Target, barrier-to-autointegration factor from Bdelloidea (possibly a single domain of it): MSSTTSQKFRDFTSEPLKDKQLNEVPGLGPKLASNLEQSGITKAYELLGIYLTLLKNKEYFELWIRDNAGANRHQAKQCADSIDAFCSQFL

Starting binder, a nanobody (VHH) of 118 residues: QVQLQESGGGLVQPGGSLRLSCIASGRTSDIANMGWFRQVPGKERTFVSGISLRSGFTYYVNSVKGRFTISRDRAKNTVYLQMNSLKPEDTAVYYCAALDLETVELYWGQGTQVTVSS

The site was largely helical and nonpolar. It ran from target S39, G40 and I41 through Y45, E46, L48, G49, I50, L52, T53, L54 and L55, and also took in Y60, W64, N68 and L91. The starting nanobody met it with all three CDRs and with framework residues F37, F47 and Y60. Positions are numbered sequentially along each chain, not by an antibody scheme.

Every structure here was modelled, and every verdict on binding came from a prediction rather than a measurement. A script chose the substitutions, and each design was built on and compared with the best one so far, called the incumbent.

## Design 1: N33W

Binder N33, in CDR1, rested against target G49. With tryptophan in its place, computed binding fell steeply, and the model could not settle on a placement for the nanobody. Glycine has no side chain, so a partner can approach the target helix very closely there, and the indole ring was probably too large for that gap. The starting design remained the incumbent.

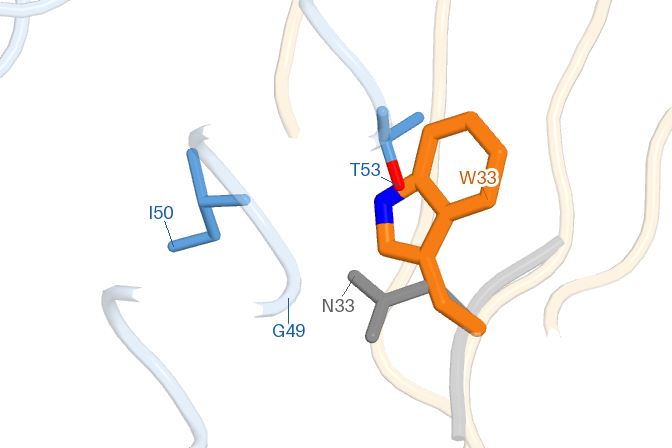
N33W, laid onto the earlier design's pose near target G49, I50 and T53, with the old side chain gray, the new one orange and target residues blue. The close-ups each come from a single predicted structure, whose polar contacts are dashed; only those that persist from model to model count as bonds in the text.

## Design 2: Y59M

Binder Y59, in CDR2, lay against target I50 and T53. The methionine design scored below the incumbent in the prediction and was dropped. M59 reached the same target residues, but the interface shifted around it. Binder N33 traded its packing for hydrogen bonds to the target's G49 backbone and T53, binder F37 left T53, and the backbone hydrogen bond from binder Y60 to target Y60 disappeared. A flexible chain may have seated the nanobody less well than a flat, rigid ring.

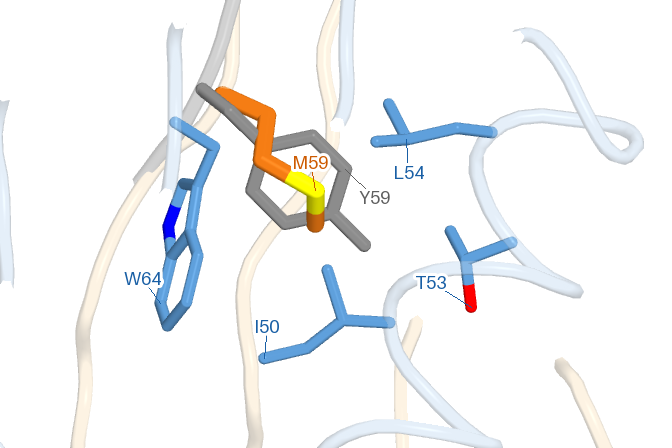
Y59M beside target I50, T53, L54 and W64, with the old binder laid onto the new pose.

## Design 3: L101V

Binder L101, in CDR3, contacted target Y45. Valine was predicted to diminish binding sharply, left no reliable pose, and was not kept. Being shorter and branched next to the backbone, it may have fallen short of Y45 or altered the loop. Either would matter in a design where this position supplied the only steady contact with that ring.

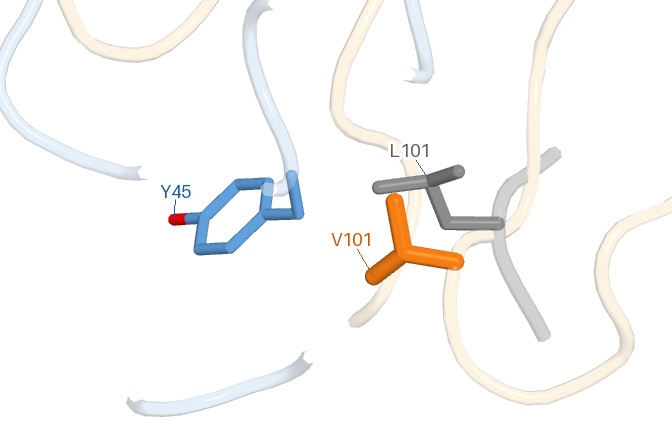
L101V next to target Y45.

## Design 4: A32M

Binder A32, in CDR1, had no consistent contact with the target. Methionine came out ahead in the prediction, and this design became the incumbent. M32 reached target Y45 and G49, while binder L101 moved off Y45. The long nonpolar side chain, whose sulfur sits well against aromatic rings, probably covered surface that alanine could not reach.

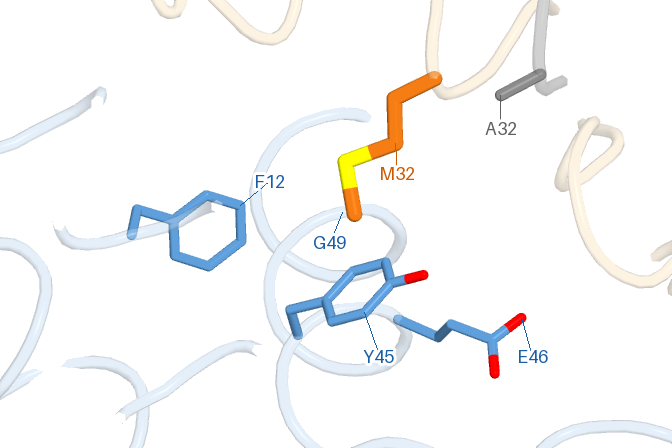
A32M among target F12, Y45, E46 and G49.

## Design 5: S52A/Y59D

In CDR2, binder S52 only grazed target E46, while Y59 now sat against target I50, T53 and W64. Computed binding went down heavily with the pair, no dependable complex emerged, and the incumbent stood. Aspartate was the likelier cause, since it put a short, charged group against a mostly nonpolar patch, where shedding water is costly. S52A was not tested alone, however, and may have contributed.

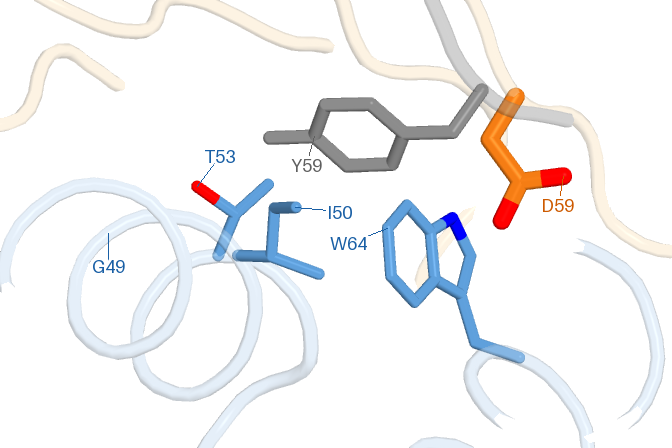
Y59D with target G49, I50, T53 and W64.

## Design 6: Y59Q/L101W

Binder Y59 contacted target I50, T53 and W64, and binder L101 lay against target F9 and T13 in this incumbent. The design finished far behind in the prediction, with its docking unresolved, and was discarded. Glutamine replaced the aromatic face with a polar amide, and tryptophan added considerable bulk to CDR3. Either could have disrupted the fit, although the result agreed with the earlier losses on replacing Y59.

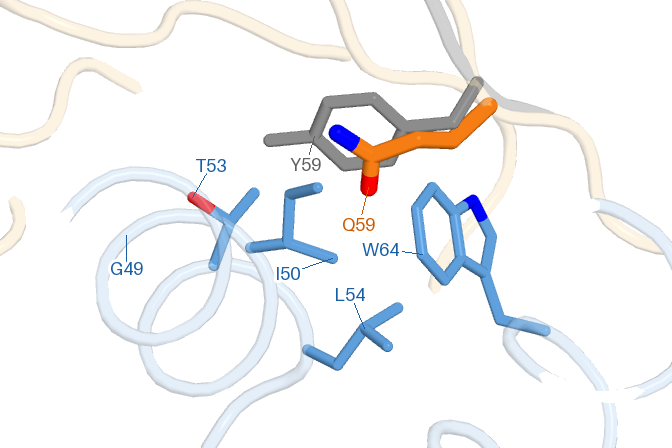
Y59Q with target G49, I50, T53, L54 and W64.

## Design 7: L106N

Binder L106, in CDR3, made only glancing contact with target L52 and L55. Asparagine lowered computed binding and was not carried forward. N106 stayed just as marginal, but binder F37 lost target T53, and binder R54 lost its hydrogen bond to target T42 and salt bridge to E46. New contacts from binder F57 to target I50 and binder Y59 to T53 evidently did not compensate. The leucine may have helped position the binder, a role a polar amide beside target leucines would fill poorly.

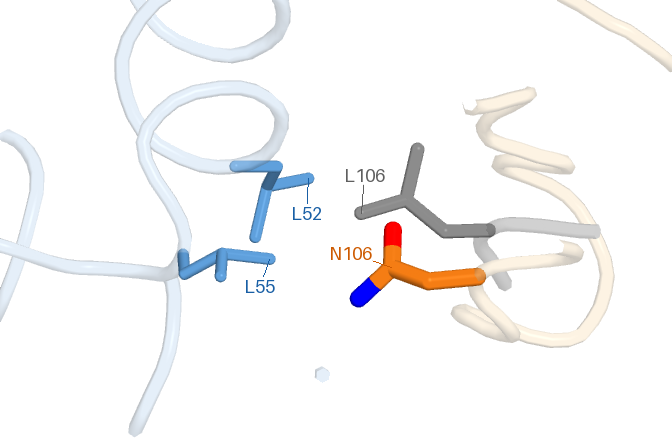
L106N near target L52 and L55.

## Design 8: Y59P

This substitution acted alone on binder Y59, the ring against target I50, T53 and W64. Predicted binding dropped a long way, the pose became uncertain, and the incumbent was retained. Proline removed both the ring and the backbone NH, so it probably distorted the strand leading to binder Y60 as well as uncovering the target patch.

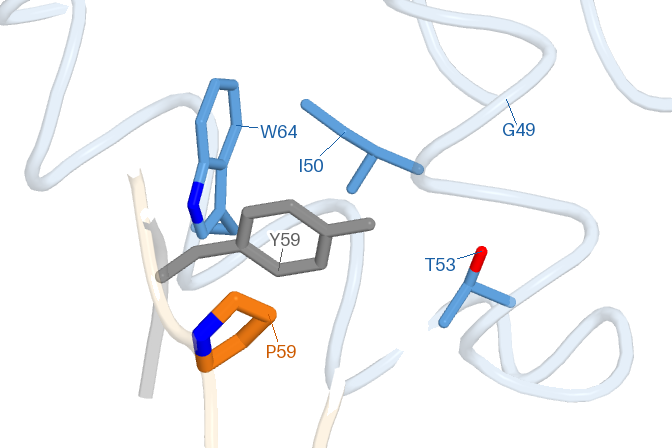
Y59P with target G49, I50, T53 and W64.

## Design 9: S52I

Binder S52 lay just within reach of target E46. Isoleucine was predicted to boost binding and joined M32 in the new incumbent. I52 pressed against target I50, while binder N33 gained contact with target T53 and binder Y59 formed a hydrogen bond to it. Binder M32 lost target G49, and binder R54 lost its bond to T42. The likely benefit was a branched hydrocarbon covering more of I50 than a small polar serine could.

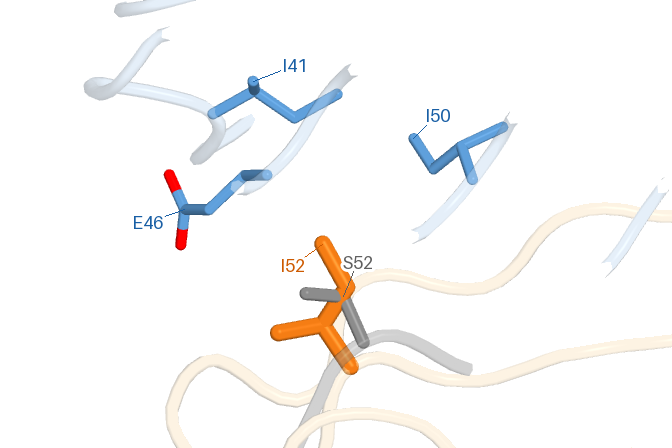
S52I near target I41, E46 and I50.

## Design 10: D100S

Binder D100, in CDR3, did not engage the target in any steady way. Serine left computed binding about level, so the incumbent kept its place. S100 made no lasting contact either, which suggested that the charge here mattered little to the interface.

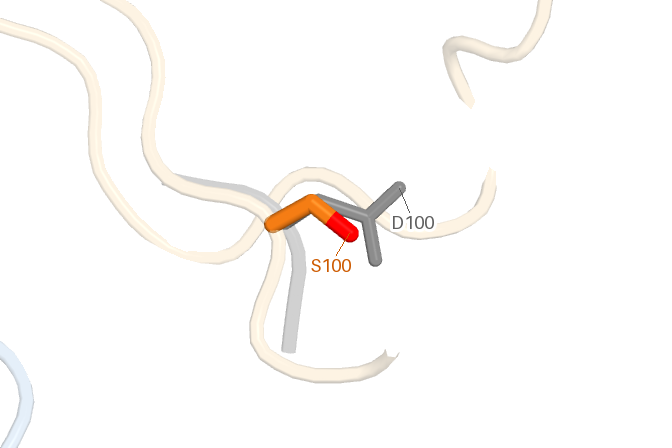
D100S, with no target residue close enough to be drawn.

## Design 11: F57L

Binder F57, in CDR2, touched target S39, I41 and W64. The leucine design roughly tied with the incumbent in the prediction and was not adopted. L57 kept S39 and I41 but no longer reached W64. The backbone bond between the two Y60 residues also went, while binder K65 gained a salt bridge to target D67. These changes may have offset one another, or the smaller hydrophobe may simply have been sufficient.

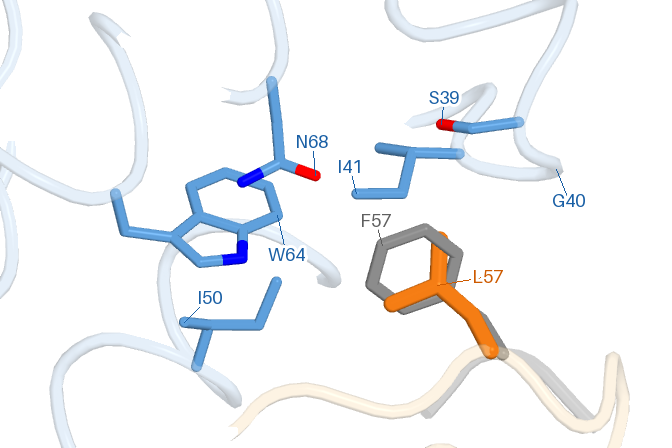
F57L among target S39, G40, I41, I50, W64 and N68.

## Design 12: M34V/F57L

Binder M34, in CDR1, had no regular target contact, and F57 again started against target S39, I41 and W64. Computed binding was essentially unchanged, and neither substitution was kept. V34 stayed out of the interface, and the contacts shifted just as they had with F57L alone. Position 34 usually points into the nanobody core, which would explain why valine added nothing visible.

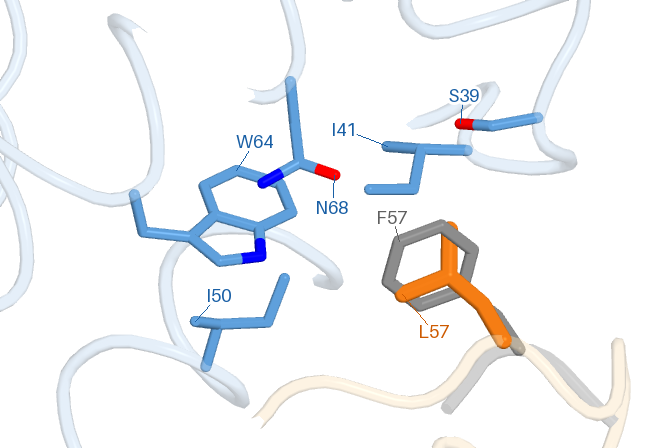
F57L among target S39, I41, I50, W64 and N68.

## Design 13: L99P/V104I

In CDR3, binder L99 covered target G49 and L52, and V104 met target L91. The pair scored about even with the incumbent in the prediction and did not replace it. P99 contacted G49, L52 and T53. I104 moved to target L52, C87 and F90 and made a backbone hydrogen bond to K56. Binder N33, R54 and S55 gained hydrogen bonds, but N33 stopped packing against target T53, and binder Y59 against T53 and W64. The rearrangement seemed to exchange contacts for others of similar value.

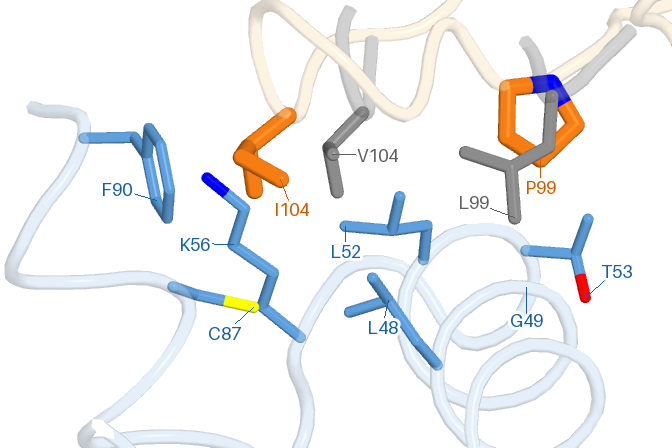
V104I and L99P with target L48, G49, L52, T53, K56, C87 and F90, the old binder laid onto the new pose.

## Design 14: V104L

Binder V104 touched only target L91. Leucine made no appreciable difference to computed binding, and valine stayed. L104 extended to target L48 and L52 while keeping L91, and binder Y59 lost target W64. This leucine cluster evidently had room for a larger side chain, but reaching more of it did not by itself raise the prediction.

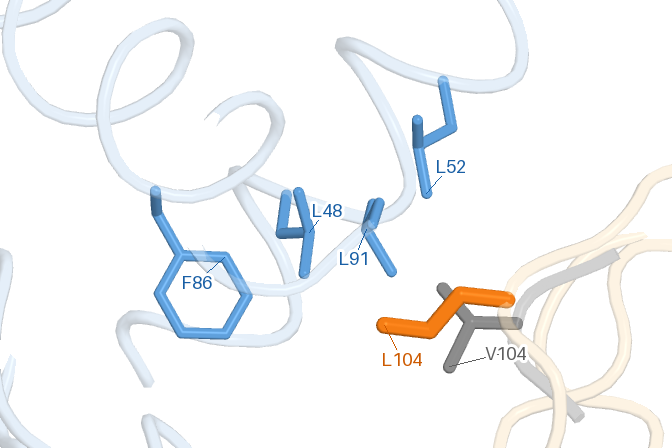
V104L beside target L48, L52, F86 and L91.

## Design 15: S55N

Binder S55, in CDR2, brushed target G40. The asparagine design came out level in the prediction and was set aside. Both N55 and binder R54 formed hydrogen bonds to the G40 backbone. At the edge of an interface such bonds often just replace bonds to water, which may be why they brought no gain.

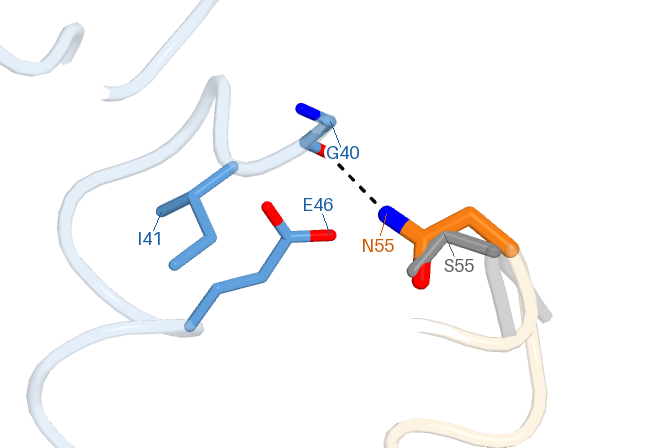
S55N near target G40, I41 and E46.

## Design 16: L101S/V104Y

In this incumbent binder L101 was back against target Y45, and V104 touched target L91. Computed binding went up, and both substitutions were carried forward. S101 had no steady target contact, whereas Y104 lay across target L48, L52 and L91.

The broad ring may have covered that cluster better than leucine had, but neither substitution was tested alone, so the gain belonged to the pair. Giving up L101 was perhaps affordable because binder M32 now covered Y45, a backup that had been absent when L101V was tried.

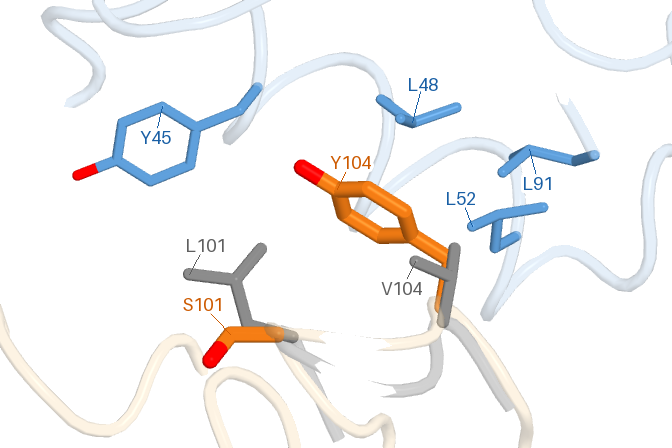
V104Y and L101S with target Y45, L48, L52 and L91.

## Design 17: L106W

Binder L106 skimmed target L52, T53 and L55. Tryptophan scored far below the incumbent in the prediction and was rejected. W106 made firmer contact with L52 and T53, and binder F47, I52 and R54 gained contacts too. However, binder N33 and L99 both lost target T53, and the backbone bond between the Y60 residues broke. The large ring probably wedged in and displaced its neighbours. Together with L106N, this suggested that both the size and the nonpolar character of leucine suited the position.

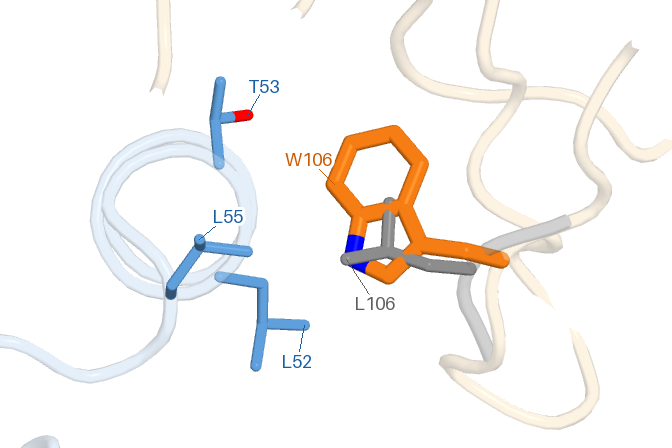
L106W against target L52, T53 and L55.

## The final design and what the target favored

The best design overall was design 16, which carried A32M/S52I/L101S/V104Y. It came out far ahead of the start in predicted binding, with a confidently modelled interface.

Final sequence: QVQLQESGGGLVQPGGSLRLSCIASGRTSDIMNMGWFRQVPGKERTFVSGIILRSGFTYYVNSVKGRFTISRDRAKNTVYLQMNSLKPEDTAVYYCAALDSETYELYWGQGTQVTVSS

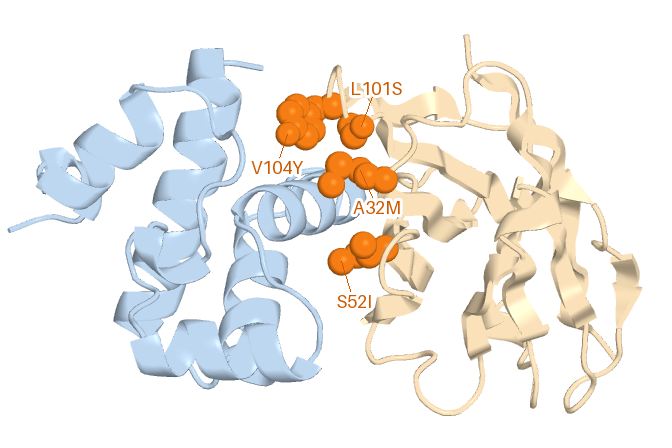
The whole final complex, with the target pale blue, the binder pale orange and side chains that differ from the start as orange spheres.

The predictions favored close nonpolar coverage of the target surface from Y45 to L55. On the binder, that meant a long hydrophobe at 32 for target Y45, a branched one at 52 for I50, and tyrosine at 59 to cover I50 and hydrogen-bond to T53. Tyrosine at 104, over target L48, L52 and L91, was favored in combination with serine at 101. Compact N33 and nonpolar L99 fitted against target G49 and T53, while position 57 accepted phenylalanine or leucine beside S39 and I41. Framework F37, F47 and W108 covered target T53, L54 and L55, and binder R54 and Y60 hydrogen-bonded to target Y45 and Y60 respectively, though none of these binder residues was varied.

The predictions disfavored every design that replaced Y59, tryptophan at 33 or 106, asparagine at 106, and shortening L101 while nothing else covered target Y45. Extra hydrogen bonds at the rim and the tested changes at noncontacting positions 34 and 100 brought no computed gain. Added bulk was favored where it reached open nonpolar surface without crowding the close fit around target G49 and T53.